# Fitting an antibody to an acidic face of a LOG family protein

How does an antibody cover a surface where carboxylates sit beside hydrophobic side chains? Burying a charge costs it water, so a binder must offer polar partners while still fitting the nonpolar patches. Our target, a LOG family protein from Staphylococcaceae, poses this problem. Every structure and outcome here is predicted, and no binding has been measured.

Target sequence: MELGQACIALPGGPGTLEEITEVISWTGVGKNDSPCIFYNINSYYHPMENMYDDMVKNGFLTITDREKTLFSNSLDSIEEFISNYEKPVVRSYK

Starting antibody Fv: VH: EVQLVESGGGLVQPKGSLKLSCATSGFKFKVYSMHWVRQAPGKDLEWVARINNKERNSATYYAASVKDRITISRDDSQSMLYLEMNSLRSEDTAMYYCVRGPFGGYSLKGEFWGQGTTLTVSS VL: EIQMTQTTSSLSASLGDRVTISCRASQDIRNSVNWYQQQPDGAVKLLIYYTDVLQSGVPSRFSGSGSGTDYSLTITNLEQEDIATYFCQQIYSDVPTFGGGTKLEIK

The two are predicted to dock like this:
């Protein structure tokens, strides 16, 4: 489910995961400017949160790209995240 | 405008106690994790404690050097952060900073710092 | 815990100069380094995070670089307001640690 300039995954099955992880992947190559949120009701997305944090620790995801995805069950947190969202910086390597 | 204002520092006898406060404004305090960082005169910055937001059950974490003598707490209704310190020692003499970390993370990426409040432990 | 070492404790330079401040970690910290500016009055500001990402509102004359255990902060076109102490910080581990700082003076 998307809310204006945000992509929000409600608890769901494999199709939901495919959709939001695709949008998150586009952030790293500059094709997505929107914040991505896992709406983490009843800790449903806690395993995904752990996986994304592990990606950072293993060098598969930069901390700046990790910061563009929120795991939260709080609408106040989601509103704050969207309100303060900064467009991803695309890096150039030679 | 994000503001963090520390208070409650002063001169304290060894083995005494003190409670530091940080008044915050200009952001939704209740959704952020908060930190205390200190700096003894002429020394390095030292992380002291973290308290997570309400969504993460306001879980608390402490540096080994201060564990069991310090309690970090928060009052989300007043947008206040606290640091209660007991059994004070000379090495606790420092400037104490209230720090707001990044949204959504637990590590100390200190985006906003207060001006600090000084605690001096006399002999 | 992870130690951060800034071997240069004090540095003097002229206005307009380019300076580089170094920081070494006791282990690979996978670019999880932040840089802070501390003014003489004690005020602290984040300059650079995750090795080379410039914090919002920080002038582009500040930049960061490095990898593995070795990291640097570079300031070009030095200005009077740059008189400060500069600290590196690792956030790779759950216990964040800071370098000893490098005091920059303008002569």
């Amino acid at each position: 489910m998307e809310l204006g300039q945000a992509c929000i995954a409600l608890p769901g099955g494999p199709g939901t995961l495919e959709e939001i992880t695709e949008v998150i992947s586009w952030t790293g190559v500059g094709k997505n400017d929107s914040p991505c949120i896992f709406y983490n009701i009843n800790s449903y997305y806690h395993p995904m949160e752990n996986m994304y944090d592990d990606m950072v620790k293993n060098g598969f995801l930069t901390i700046t790209d990790r910061e563009k995805t929120l795991f939260s069950n709080s609408l106040d947190s989601i509103e704050e995240f969207i309100s303060n969202y900064e467009k991803p910086v695309v890096r150039s390597y030679k | 405008e994000v503001q963090l204002v520390e208070s409650g520092g002063g001169l304290v006898q060894p083995k005494g106690s003190l409670k530091l406060s940080c008044a915050t404004s200009g952001f939704k305090f209740k959704v952020y994790s908060m930190h205390w960082v200190r700096q003894a005169p002429g020394k390095d910055l030292e992380w002291v404690a973290r308290i997570n937001n309400k969504e993460r059950n306001s879980a608390t974490y402490y540096a080994a050097s201060v564990k069991d003598r310090i309690t970090i707490s928060r009052d989300d209704s007043q947008s206040m952060l606290y640091l209660e310190m007991n059994s004070l020692r000379s090495e606790d003499t420092a400037m104490y900073y209230c720090v707001r970390g990044p949204f959504g993370g637990y590590s100390l990426k200190g985006e906003f710092w207060g001006q600090g409040t000084t605690l001096t432990v006399s002999s | 815990e992870i130690q951060m070492t800034q071997t240069t404790s004090s540095l003097s330079a002229s206005l307009g100069d380019r300076v580089t401040i170094s920081c070494r970690a006791s282990q690979d910290i996978r670019n999880s380094v932040n840089w802070y500016q501390q003014q003489p009055d004690g005020a602290v500001k984040l300059l650079i995070y995750y090795t080379d990402v410039l914090q919002s509102g920080v002038p582009s004359r500040f930049s960061g670089s490095g990898s593995g255990t070795d990291y640097s902060l570079t300031i070009t076109n030095l200005e009077q307001e740059d008189i400060a102490t500069y600290f590196c910080q690792q956030i790779y581990s759950d216990v964040p640690t800071f370098g000893g700082g490098t005091k920059l003076e303008i002569k």

HC and LC denote the antibody's heavy and light chains, each numbered sequentially. Every trial starts from, and is compared with, the best design so far.

## Heavy-chain loops and target carboxylates

Q: What does HC R56Y do in CDR-H2?

A: Predicted binding is improved, and the change is kept. The salt bridge to target E49 becomes a hydrogen bond. The pose also shifts, so the gain may reflect overall fit more than this contact.

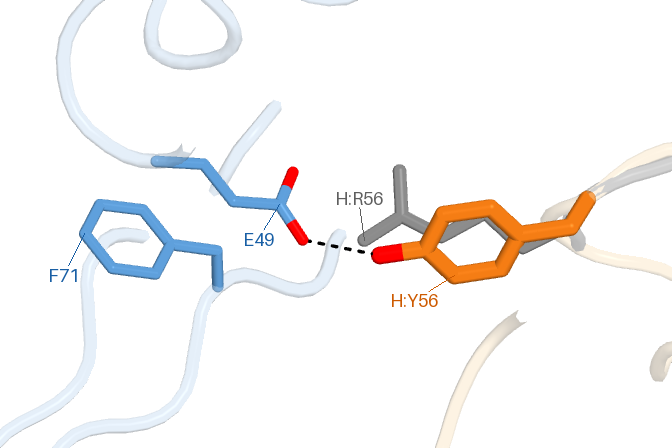
HC R56Y near target E49 and F71, with the old side chain gray, the new one orange and target residues blue. Only one of the repeated predictions is pictured each time, with dashes for its possible hydrogen bonds; the text counts only contacts that most of the models share.

Q: What about HC K28Y, in CDR-H1?

A: Predicted binding is sharply reduced, and we keep lysine. It forms salt bridges with target D76 and E79 and lies against E80, whereas the tyrosine variant cannot be placed reliably. This acidic cluster probably needs the positive charge.

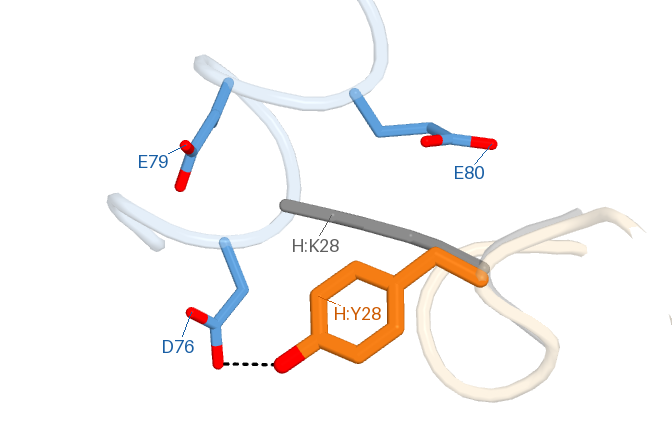
HC K28Y with target D76, E79 and E80.

## CDR-H3 and the light-chain rim

Q: How do HC G105S and LC V53A fare together?

A: They improve predicted binding, and both stay. In CDR-L2, valine rests against target T64, while the smaller alanine only grazes I63 and T64. HC 105, in CDR-H3, has no steady contact before or after, so the contacts leave the gain unexplained.

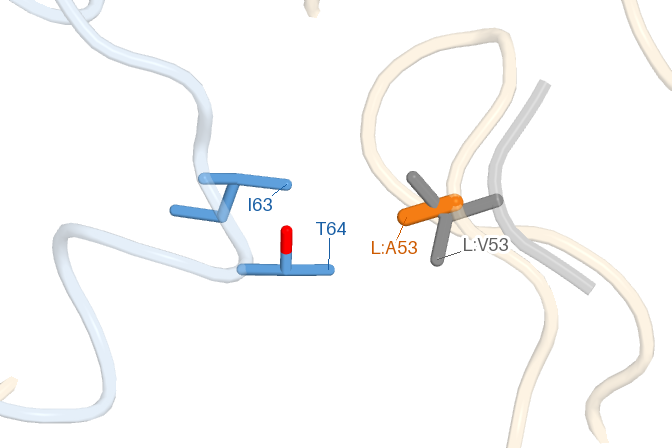
LC V53A with target I63 and T64.

Q: Suppose we combine HC L108N, LC R30D and LC D52S?

A: Predicted binding is essentially unchanged, so none is adopted. In CDR-L1, R30 hydrogen-bonds to target N58 and the K57 backbone, while aspartate merely brushes K57. The other positions make no steady contact, and HC Y56 loses its bond to target E49. These bonds may be dispensable, or their loss offset.

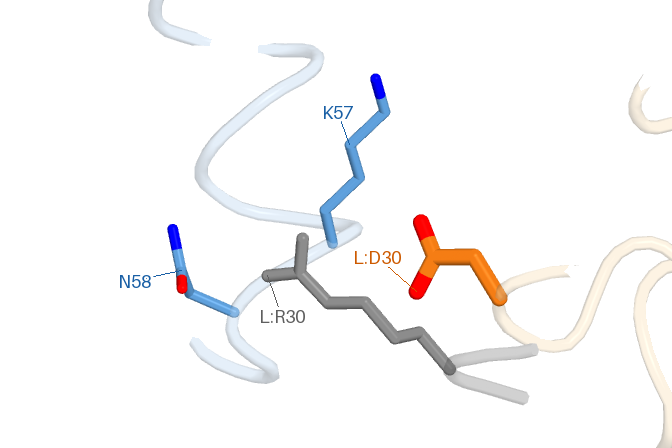
LC R30D with target K57 and N58.

## CDR-H2 and the aromatic contacts

Q: What follows from HC E55L with LC A53F?

A: Predicted binding is greatly reduced, no dependable pose emerges, and both are dropped. HC E55 hydrogen-bonds to target S72 and the N73 backbone, which a leucine side chain cannot do. Phenylalanine might also crowd target I63 and T64.

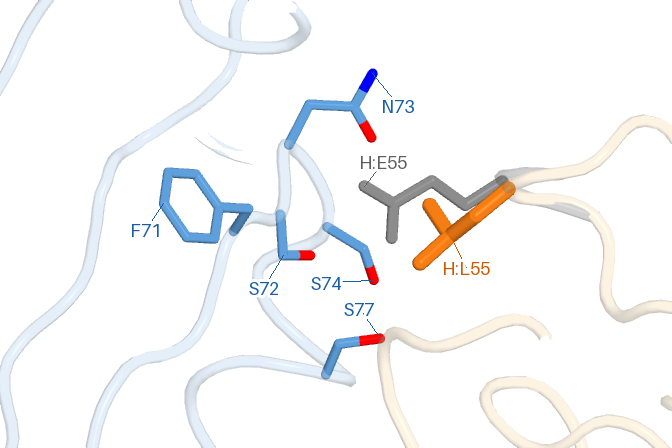
HC E55L, laid onto the earlier design's pose, with target F71, S72, N73, S74 and S77.

Q: And HC F103L, LC R30K and LC Y50L?

A: The set is discarded, with predicted binding much reduced and the pose uncertain. Beforehand, HC F103 lies against target L70, E80 and F81, LC Y50 covers target V56 and I63, and LC R30 bonds to target K57 and N58. Removing both rings may cost packing, but we cannot apportion the loss.

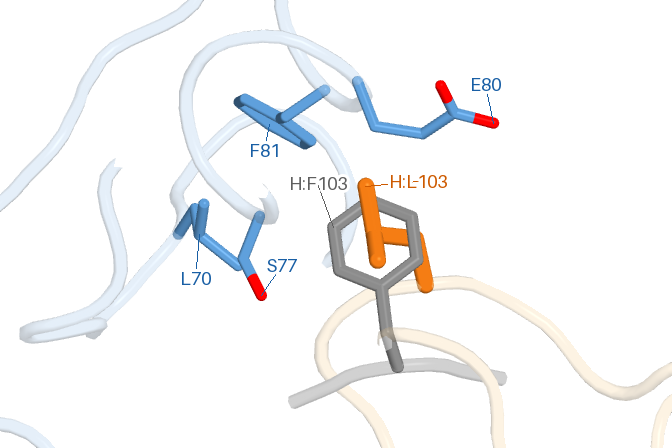
HC F103L with target L70, S77, E80 and F81.

Q: Where do HC K30H, HC E55S and LC D52G take us?

A: To reduced predicted binding, so we leave them behind. Histidine replaces the salt bridge to target D76 with a hydrogen bond. Serine bonds to target N73 but misses S72, and LC 52 remains without steady contact. HC K28 also lets go of target D76, and LC R30 of K57. New contacts from HC S105 to target E49 and HC Y106 to target R66 apparently do not compensate.

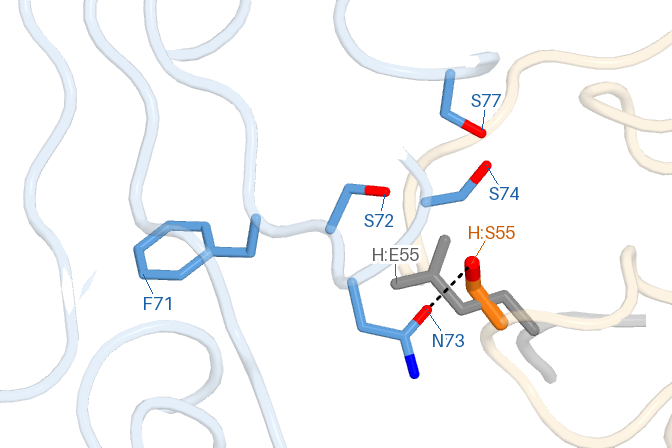
HC E55S with target F71, S72, N73, S74 and S77.

Q: What if three tyrosines are replaced, through HC Y56G, LC Y49H and LC Y50S?

A: Predicted binding is steeply reduced, without a trustworthy pose, so the tyrosines remain. HC Y56 bonds to target E49. LC Y49, a framework residue, bonds to target E67 and joins LC Y50 against target I63. The smaller replacements plausibly leave that hydrophobic patch uncovered.

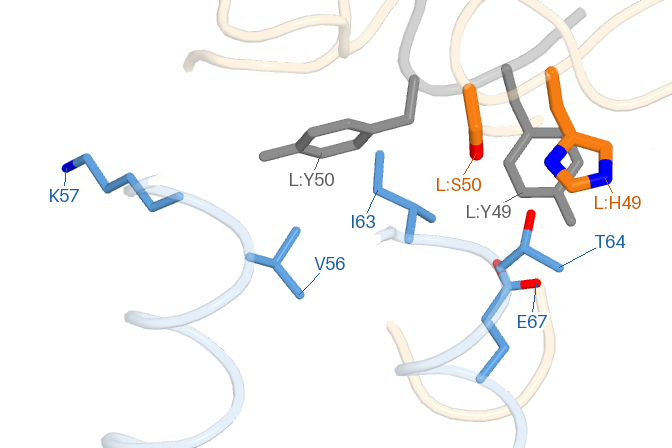
LC Y50S and Y49H with target V56, K57, I63, T64 and E67.

Q: How does HC Y32L with HC Y56W compare?

A: Predicted binding is far reduced, the complex is unresolved, and neither is retained. In CDR-H1, Y32 lies against target E80 and hydrogen-bonds to E80 and N84. Leucine has no hydroxyl to offer, and tryptophan may fit poorly beside target E49. Either could be responsible.

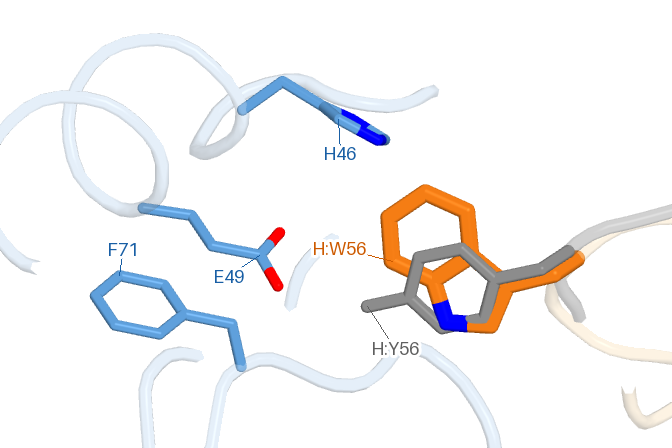
HC Y56W with target H46, E49 and F71.

## CDR-H3 and its neighbouring loops

Q: What happens with HC F103L, HC S107P and LC R30D?

A: This combination improves predicted binding and becomes the best design so far. Leucine still meets target E80 and F81, though not L70, so F103L need not explain the earlier loss. LC D30 trades hydrogen bonds for packing against target K57, whose charge it may complement. HC Y56 loses its bond to target E49. Proline, like serine, makes no steady contact here, but might stiffen CDR-H3.

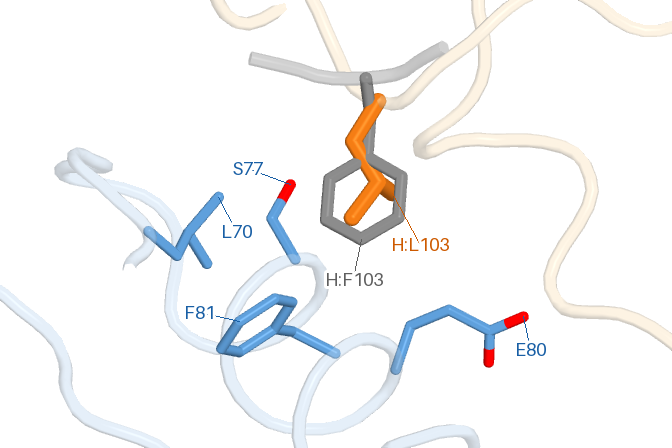
HC F103L with target L70, S77, E80 and F81.

Q: Next, what of HC Y32V, LC D30Y and LC Y50E?

A: Predicted binding is heavily reduced, no pose is convincing, and all are set aside. Valine cannot reproduce the hydrogen bonds to target E80 and N84, and tyrosine removes the acid beside target K57. Glutamate would bring charge to target V56 and I63, probably a poor match.

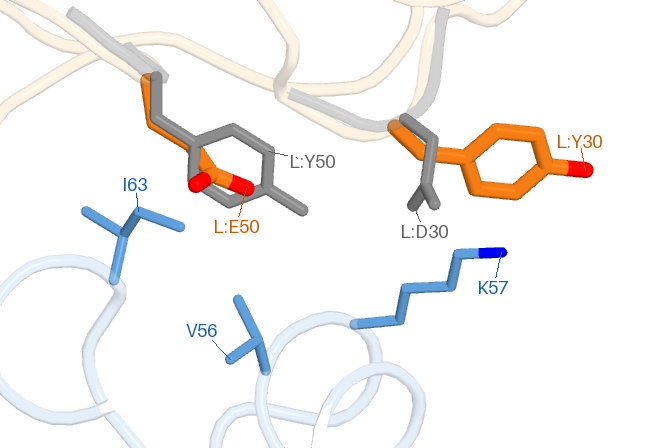
LC Y50E and D30Y, laid onto the earlier design's pose, with target V56, K57 and I63.

Q: What comes of HC N53D, HC K109R and LC V33L?

A: Improved predicted binding, and all three are carried forward. Arginine preserves the salt bridge to target E67, perhaps with better geometry from its guanidinium group. HC 53 still only skims target S77, and LC 33 has no steady contact either way. The contacts reveal no clear cause.

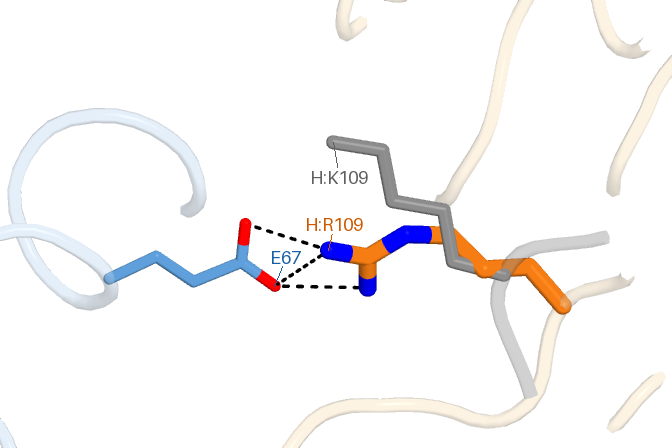
HC K109R with target E67.

Q: Now consider HC P107R with LC A53V: what is the result?

A: Predicted binding is strongly reduced, so both are rejected. By now, proline rests on target I63, a contact arginine loses. HC S105 also releases target E49, and HC Y106 releases target E67, suggesting a disturbed CDR-H3. Valine grazes target I63 and T64 much as alanine does, though it may still contribute.

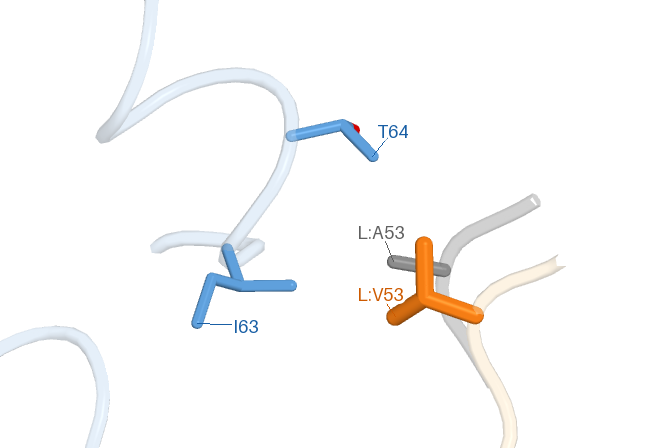
LC A53V with target I63 and T64.

## The interface at CDR-H1, CDR-H2 and CDR-L2

Q: What do HC V31Y and HC E55N bring?

A: A large reduction in predicted binding and no reliable pose, so neither stays. Valine nestles against target D76, S77 and E80, where tyrosine may be too bulky. Asparagine is shorter than glutamate and may not span target S72 and N73.

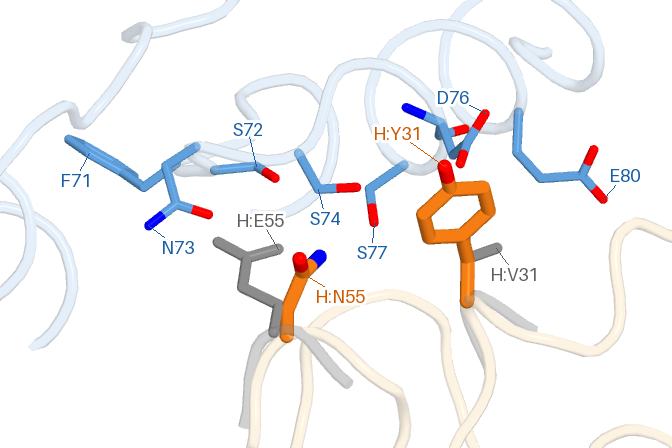
HC E55N and V31Y, laid onto the earlier design's pose, with target F71, S72, N73, S74, D76, S77 and E80.

Q: How does CDR-L2 respond to LC A53S, L54N and S56G?

A: Predicted binding is reduced, and the loop stays as it was. Serine at 53 only grazes target T64, and position 54 still has no steady contact. Glycine removes the hydrogen bond to target E86, and LC Y49 stops packing against target E67. These losses may account for the decline.

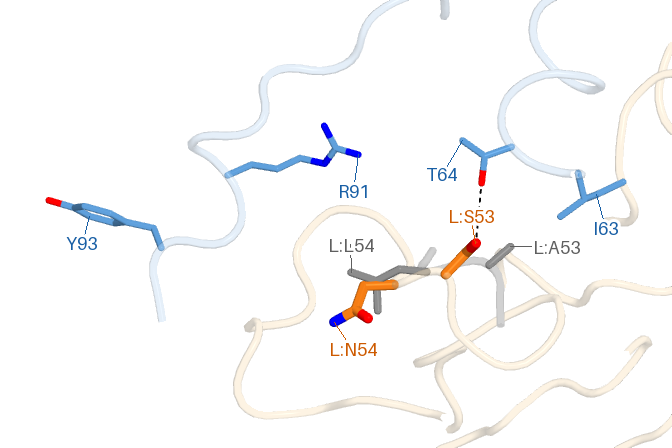
LC A53S and L54N with target I63, T64, R91 and Y93.

## What this target wants

The best design overall carries HC N53D, R56Y, F103L, G105S, S107P and K109R, with LC R30D, V33L and V53A. Its predicted binding is greatly improved over the start, although confidence in its interface is only moderate.

Final sequence: VH: EVQLVESGGGLVQPKGSLKLSCATSGFKFKVYSMHWVRQAPGKDLEWVARINDKEYNSATYYAASVKDRITISRDDSQSMLYLEMNSLRSEDTAMYYCVRGPLGSYPLRGEFWGQGTTLTVSS VL: EIQMTQTTSSLSASLGDRVTISCRASQDIDNSLNWYQQQPDGAVKLLIYYTDALQSGVPSRFSGSGSGTDYSLTITNLEQEDIATYFCQQIYSDVPTFGGGTKLEIK

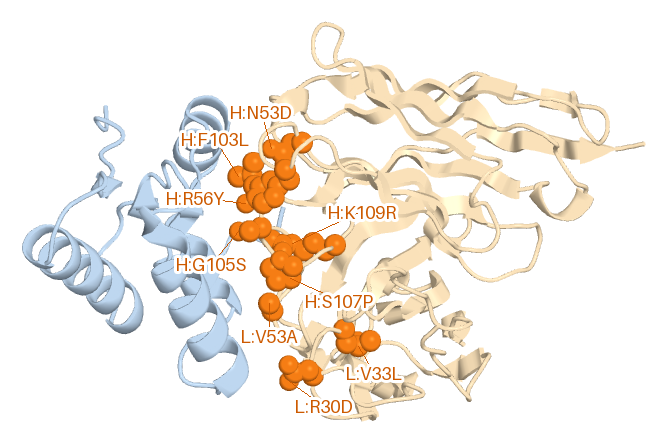
The final complex, with the target pale blue, the binder pale orange and side chains that differ from the start as orange spheres.

The predictions favor positive charges at the target's acids: HC K28 at D76 and E79, HC K30 at D76, and HC R109 at E67. They favor hydrogen bonds from HC Y32 to target E80 and N84, HC E55 to target S72 and N73, HC S105 to target E49, HC Y106 to the target's E67 and T69 backbone, and LC S56 to target E86.

For packing, they favor compact HC V31 against the target's D76–E80 stretch and hydrophobic HC L103 on target F81. LC Y49, LC Y50 and HC P107 cover target I63, with small LC A53 alongside.

The clearest thing to avoid is trading the HC K28 charge for tyrosine. Every trial replacing HC Y32, HC E55 or LC Y50 also reduces predicted binding, as do those adding bulk at HC 31 or LC 53. Those changes all come in combinations, so the warnings about individual positions remain inferences.